# Design review: a minibinder against a Collinsella nucleotidyltransferase

Target sequence, possibly a single domain of the nucleotidyltransferase: MKKYENFASALANLEDAPNQDLNNDFVQSGLINKFNLQFELSWKLLKRLLEYEGATLAASGSPRAILKESYRFYDFIDEAAWLDMLRDRNTNVHIYDNKLAQDLIQRILNVYIPAFCQLRDGLTKRYGELLLAPDDQFV

Starting minibinder, 66 residues: SGISPADERRATELIEQVKRGVDSRRAAEITAELLQILRRADAAGGAPEEFEEEMIDAGVKAHHLP

Backbone model:
Amino acid sequence: MKKYENFASALANLEDAPNQDLNNDFVQSGLINKFNLQFELSWKLLKRLLEYEGATLAASGSPRAILKESYRFYDFIDEAAWLDMLRDRNTNVHIYDNKLAQDLIQRILNVYIPAFCQLRDGLTKRYGELLLAPDDQFV
Amino acid sequence: SGISPADERRATELIEQVKRGVDSRRAAEITAELLQILRRADAAGGAPEEFEEEMIDAGVKAHHLP
């Protein structure tokens, strides 16, 4: 499943964040960009899986609608953490304000990366080999 | 299509830059711009699936460059 491969590949890269020099401005900007990419991959992956499950309420395609439906389907999704991610993704995270950028970095490290990992682990347990299968046509 | 002609042209340019190779600073800038294009497209009904995946693949590839 291509969407899962991209999600997992990006998450493996993002998980290396604690090993980086987080006082460096370029490292901070890179981490925020990686978080934003990871969030987009996550909700698009969930949308595809909800479509597979026959969840017809995903028709809007908004990240908020997808996350709300995913919470109902999956017990490994921390709704509060994911709504906070959406808020952070929707704001132009104060690119010119180092204090707010550092606050976001701490949320990414302490809350969001663990939440992405919990999503990966939960989906792997629930779907297993389906996530690794080619994007087959379901007739 | 939910992607404007201008955004489609710009995304194509950015994808080609990633394919040719860019340094990590330029890769971060490209990823940020592709995400903005992706968000605009999603708000307008979504880009064609194949092009959306191409934008996402470029963003993921840029994050793995040295």

The target site was mostly helical. It combined hydrophobic residues (Phe26, Leu37, Leu41, Trp43) with polar ones (Asn6, Ser9, Asn13, Asn33, Asn36) and charged ones, including Lys2, Lys3, Lys34, Glu40, Lys44 and Arg89. The binder faced it with its second and third helices.

Every structure described here, and every gain, loss or tie, was a computational estimate rather than a measurement. Each mutation was made on the best design so far, called the reference, and judged against it.

## 1. Arginine 39 to aspartate

Should arginine 39 become aspartate, the prediction ran, recognition of the target would deteriorate. On binder helix 2, Arg39 formed a salt bridge with target Glu40, and both lay against target Arg89 and hydrogen-bonded to its backbone, despite their shared charge. Aspartate paired with Arg89 but brought negative charge close to Glu40. The new pairing apparently could not repay that repulsion and the lost contacts.

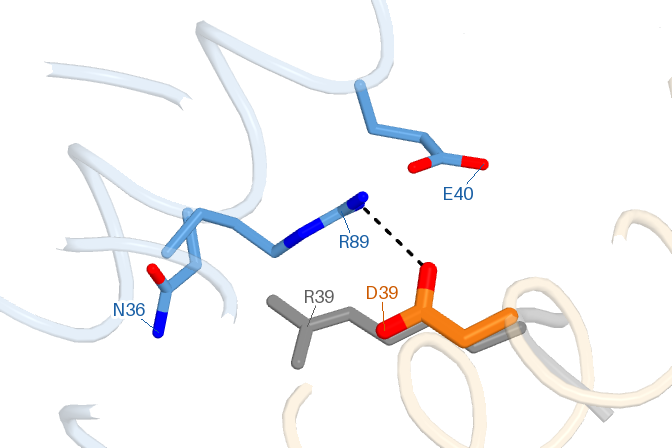
Arginine 39 (gray) to aspartate (orange), with target Asn36, Glu40 and Arg89 in blue. These views use one predicted model apiece and draw its polar contacts as dashes; the text counts only contacts that most of the models share.

## 2. Threonine 31 to leucine

Mutating threonine 31 to leucine, it seemed, left predicted affinity far higher. Threonine at this helix 2 position had no lasting contact, whereas leucine reached target Asn33 and Leu37. Among other shifts, binder Ala28 gained contact with target Phe26. The longer hydrophobic side chain probably filled unused space over Leu37. This variant became the reference.

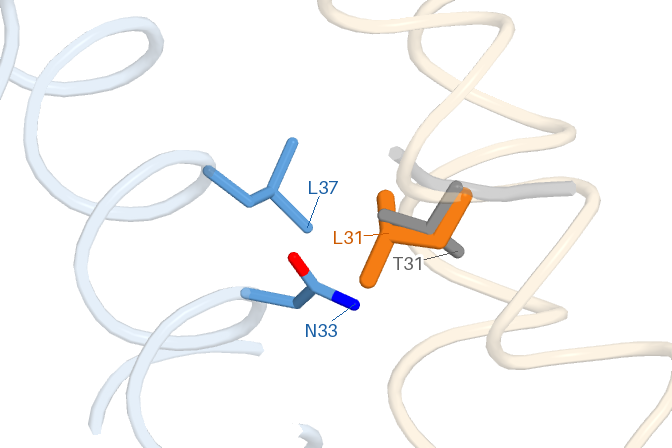
Threonine 31 to leucine, with target Asn33 and Leu37.

## 3. Valine 60 to isoleucine

With valine 60 changed to isoleucine, the modelled complex seemed about as tightly bound. On binder helix 3, valine touched target Asn6 and Leu41. Isoleucine kept only Asn6, and binder Asp57 lost its hydrogen bond to that residue. One extra carbon appeared tolerable, but the reference kept valine.

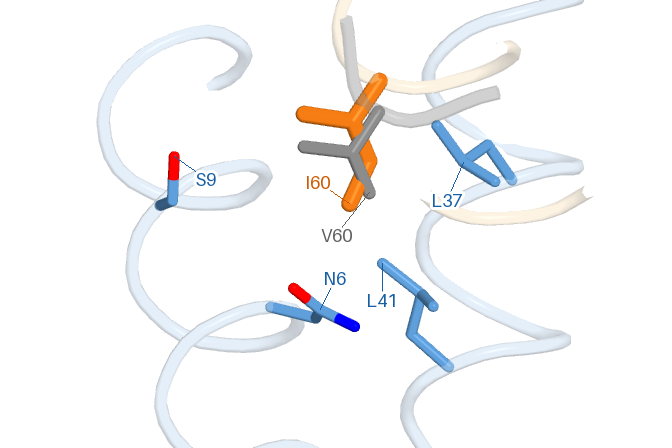
Valine 60 to isoleucine, with target Asn6, Ser9, Leu37 and Leu41.

## 4. Leucine 31 to isoleucine

Benchmarked against the reference, the leucine 31 to isoleucine variant ranked lower for predicted binding. Isoleucine still met target Asn33 but no longer target Leu37, and binder Ala28 parted from target Phe26. The two side chains are isomers, so shape probably mattered: leucine branches farther from the backbone, where its bulk could reach Leu37.

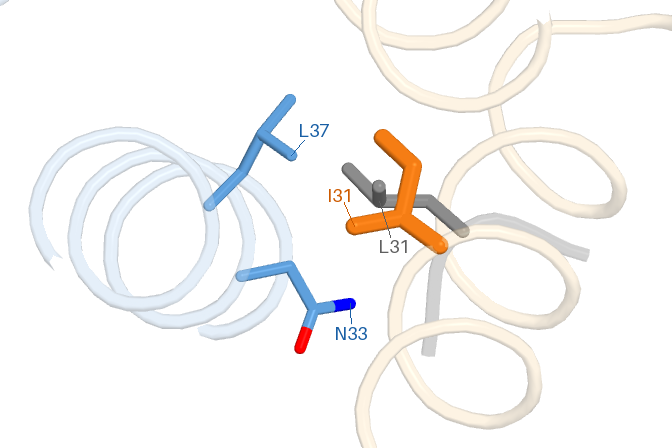
Leucine 31 to isoleucine, with target Asn33 and Leu37.

## 5. Glutamate 52 to tryptophan

The computed verdict on glutamate 52 to tryptophan was that it hurt binding badly. From binder helix 3, Glu52 formed salt bridges with target Lys3 and Lys44. Tryptophan still rested against Lys44 but could pair with neither charge. Binder Glu49 and Glu53 took up Lys3, evidently a poor substitute for one carboxylate linking both lysines.

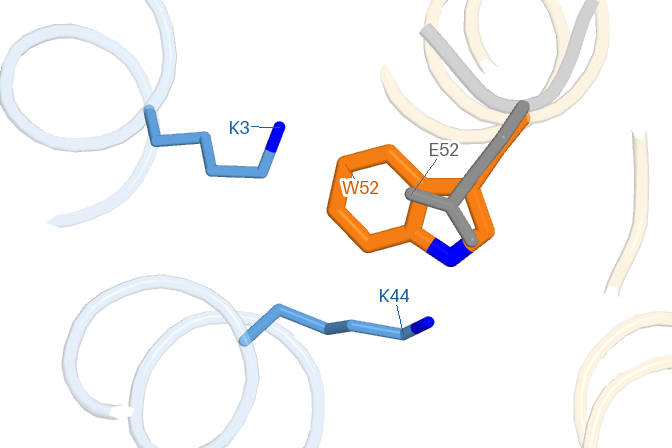
Glutamate 52 to tryptophan, with target Lys3 and Lys44.

## 6. Valine 60 to tryptophan

The valine 60 to tryptophan variant was assessed next, and its predicted binding was far weaker than the reference's. The side chain traded target Asn6 and Leu41 for target Ser9 and Ala10, and binder Asp57 lost its hydrogen bond to Asn6. Isoleucine had shed that bond without penalty, so the ring's bulk was the likelier problem.

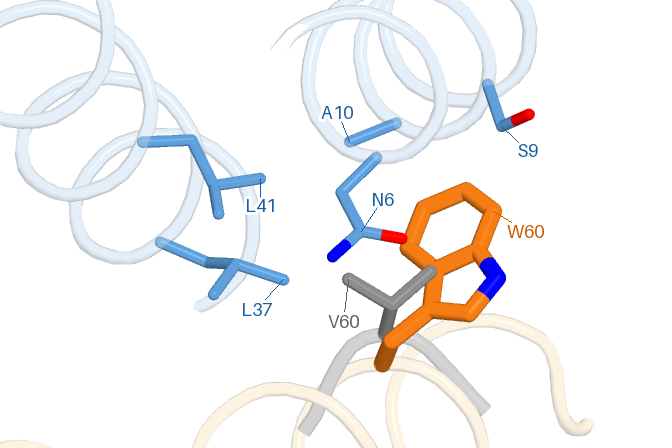
Valine 60 to tryptophan, with target Asn6, Ser9, Ala10, Leu37 and Leu41.

## 7. Isoleucine 56 to serine

Were isoleucine 56 changed to serine, recognition was expected to deteriorate sharply. Isoleucine on binder helix 3 lay against target Asn6; serine kept that contact and added a hydrogen bond to the Asn6 backbone. However, binder Ala28 and Asp42 lost touch with target Phe26 and Trp43, respectively. Removing hydrophobic bulk may have changed how the whole binder sat.

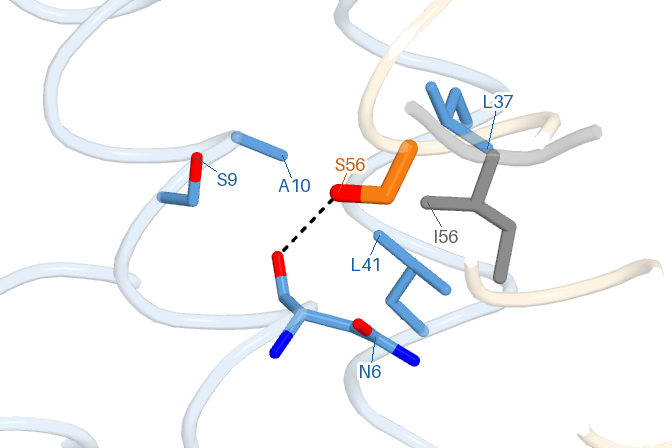
Isoleucine 56 to serine, the old binder overlaid on the new pose, with target Asn6, Ser9, Ala10, Leu37 and Leu41.

## 8. Leucine 35 to arginine

Leucine 35 to arginine appeared to leave computed affinity far lower. Leucine on binder helix 2 had nestled against target Asn36 and Leu37. The variant could not be placed reliably on the target, so its contacts were uncertain. A long, charged side chain plausibly fitted poorly where leucine had covered hydrophobic surface.

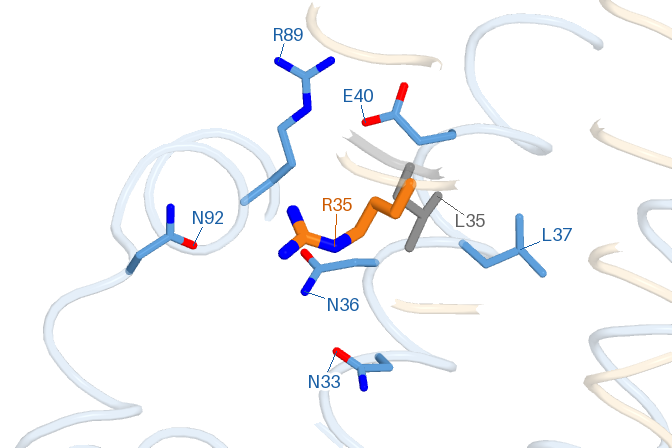
Leucine 35 to arginine, with target Asn33, Asn36, Leu37, Glu40 and Arg89.

## 9. Aspartate 57 to leucine

With aspartate 57 mutated to leucine, the modelled complex seemed more loosely bound. Asp57 on binder helix 3 made a salt bridge with target Lys2 and a hydrogen bond with target Asn6, while leucine found no stable partner. Since the hydrogen bond had looked dispensable in trial 3, the salt bridge was probably the greater loss.

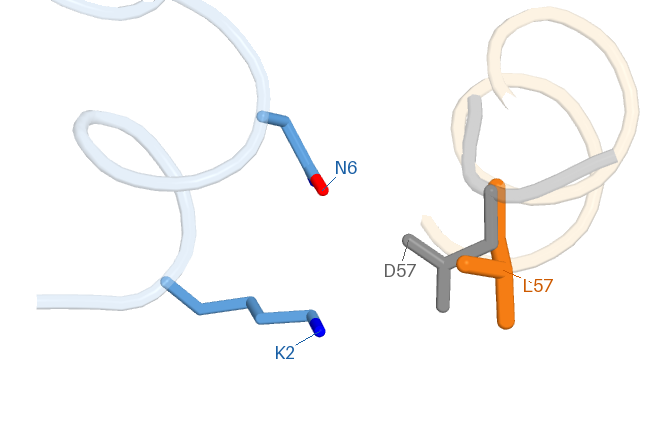
Aspartate 57 to leucine, with target Lys2 and Asn6.

## 10. Aspartate 42 to threonine

Set against the reference, aspartate 42 to threonine ranked lower for predicted binding. Asp42 on binder helix 2 touched target Trp43 and paired with target Lys44, although it sat near target Glu40. Threonine kept Trp43 and added target Pro63 but gave up the salt bridge, and binder Glu52 lost target Lys3. The aspartate's attraction to Lys44 seemingly outweighed its repulsion from Glu40.

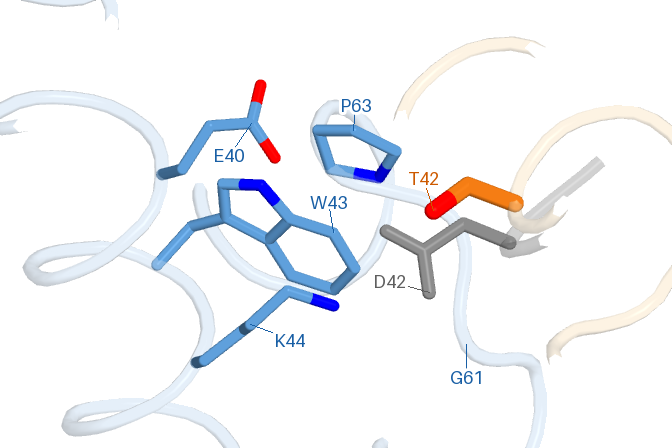
Aspartate 42 to threonine, with target Glu40, Trp43, Lys44 and Pro63.

## 11. Leucine 65 to proline

The prediction for leucine 65 to proline was that it hurt binding. Leucine, in the binder's terminal loop, only grazed target Lys34, and proline made no consistent contact. Nearby, binder His63 stopped resting against target Ala10 and Asn13, though its backbone gained a hydrogen bond to the latter. Proline's constrained backbone may have disturbed the end of helix 3.

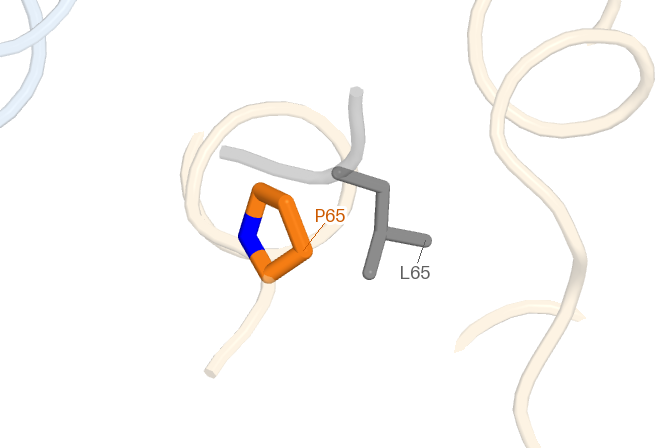
Leucine 65 to proline, with no target residue near enough to be drawn.

## 12. Valine 60 to tyrosine

For the valine 60 to tyrosine variant, computed binding was far weaker than that of the reference. Tyrosine left target Asn6 and Leu41 to touch and hydrogen-bond with target Ser9, and binder Arg25 and Ala28 both lost target Phe26. As with tryptophan, an aromatic ring seemed too large here, with effects reaching helix 2.

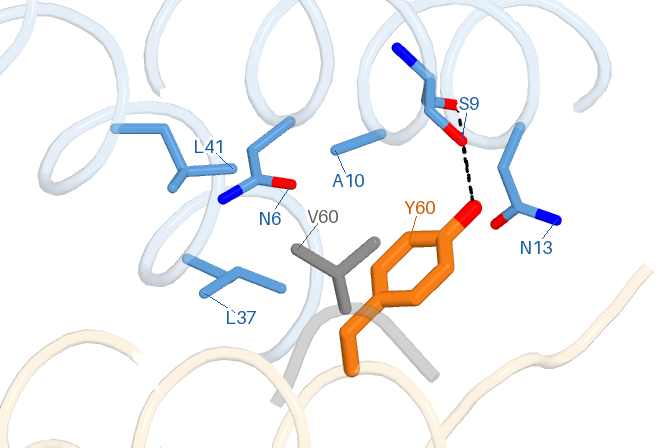
Valine 60 to tyrosine, with target Asn6, Ser9, Ala10, Asn13, Leu37 and Leu41.

## 13. Aspartate 42 to lysine

Should aspartate 42 become lysine, recognition was predicted to deteriorate greatly. Lysine preserved contact with target Trp43 but lost the salt bridge to target Lys44. Binder Glu52 also lost its pairing with target Lys3 and its packing against Lys44. Placing a positive charge near Lys44 probably explained why this cost more than neutral threonine had.

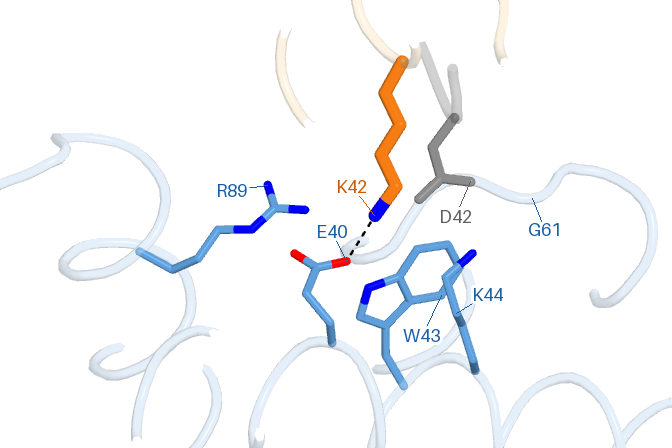
Aspartate 42 to lysine, with target Glu40, Trp43, Lys44 and Arg89.

## 14. Serine 24 to tyrosine

It seemed that serine 24 to tyrosine left predicted affinity lower. Both side chains, on binder helix 2, touched target Phe26, and no other contact changed. The contacts did not explain the decline.

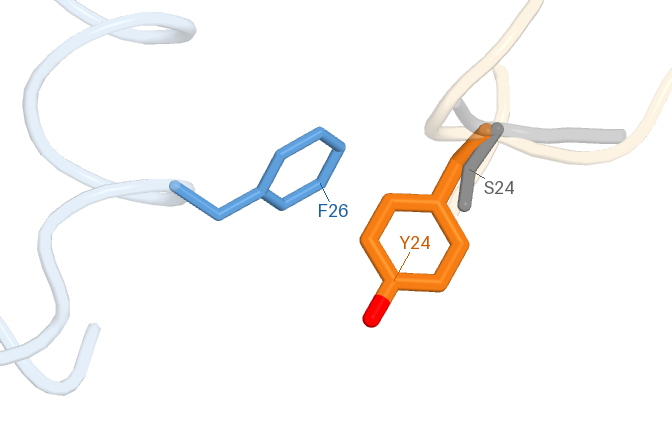
Serine 24 to tyrosine, with target Phe26.

## 15. Histidine 63 to serine

With histidine 63 changed to serine, the modelled complex seemed more tightly bound. Late in binder helix 3, histidine touched target Ala10, Asn13, Lys34 and Leu37, and its backbone hydrogen-bonded to Lys34. Serine made only a backbone hydrogen bond to Asn13, while binder His64 lost its own bond to that residue. Fewer contacts did not readily explain a gain, though the ring may have been crowded or costly to bury. This variant, retaining Leu31, became the reference.

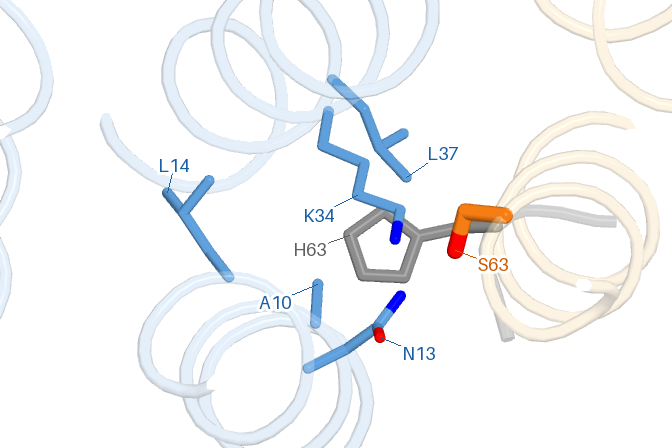
Histidine 63 to serine, with target Ala10, Asn13, Lys34 and Leu37.

## 16. Glycine 59 to leucine

Compared with the new reference, glycine 59 to leucine ranked about equally for predicted binding. Glycine on binder helix 3 scarcely reached target Leu37, whereas leucine settled against it. Binder Leu31 and Leu35 already covered that residue, perhaps leaving little to gain. The mutation was not carried forward.

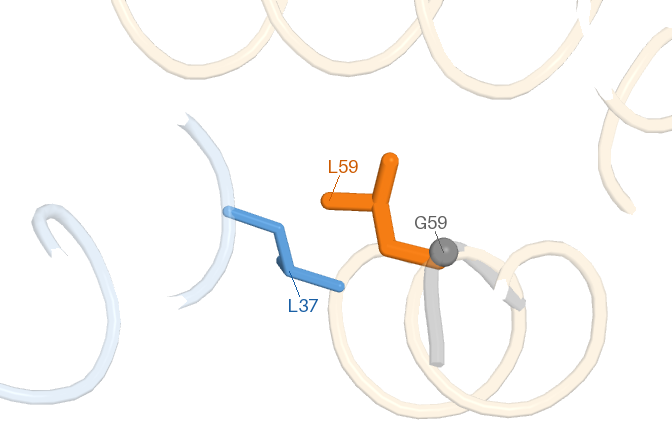
Glycine 59 to leucine, with target Leu37.

## 17. Glutamate 53 to leucine

The computed verdict on glutamate 53 to leucine was that it hardly mattered for binding. Either residue on binder helix 3 leaned against target Lys2. Leucine removed a negative charge near target Asp135, and binder Arg39 gained a hydrogen bond to target Asn36 and a salt bridge to target Glu40. These favorable-looking changes brought no clear benefit, and the reference stood.

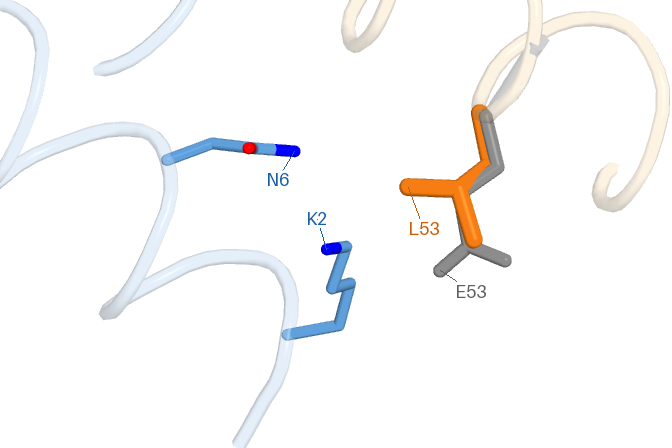
Glutamate 53 to leucine, with target Lys2 and Asn6.

## The best design

The best design combined threonine 31 to leucine with histidine 63 to serine. It ranked far above the start for predicted binding, and its interface was modelled with confidence.

Final sequence: SGISPADERRATELIEQVKRGVDSRRAAEILAELLQILRRADAAGGAPEEFEEEMIDAGVKASHLP

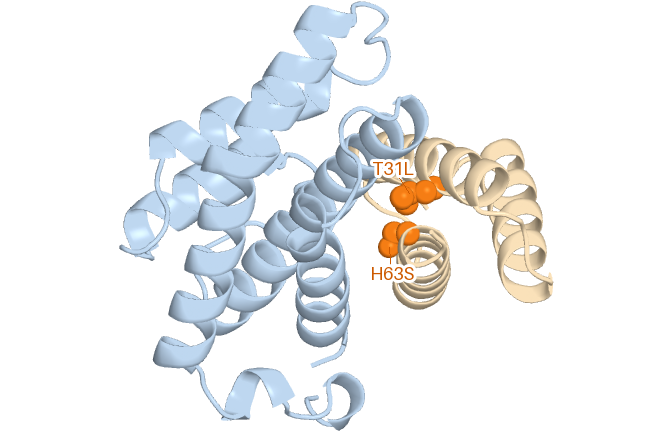
The whole final complex, with the target pale blue, the binder pale orange and the side chains that differ from the start as orange spheres.

## What this target wants from a binder

The predictions favored aliphatic side chains of the right shape: leucines at binder positions 31 and 35 around target Leu37, isoleucine at 56, and valine or isoleucine at 60, the last two positions facing target Asn6. Serine was preferred to histidine at binder position 63, while 53 and 59 accepted leucine without benefit.

They also favored acidic residues facing the target's lysines, with binder Asp42 meeting Lys44, Glu52 meeting Lys3 and Lys44, and Asp57 meeting Lys2. Arginine was preferred to aspartate at binder position 39, beside target Glu40 and the Arg89 backbone.

On the binder, the predictions argued against removing or reversing those charges, and against aromatic rings at 60, tyrosine at 24, isoleucine at 31, arginine at 35, serine at 56 and proline at 65.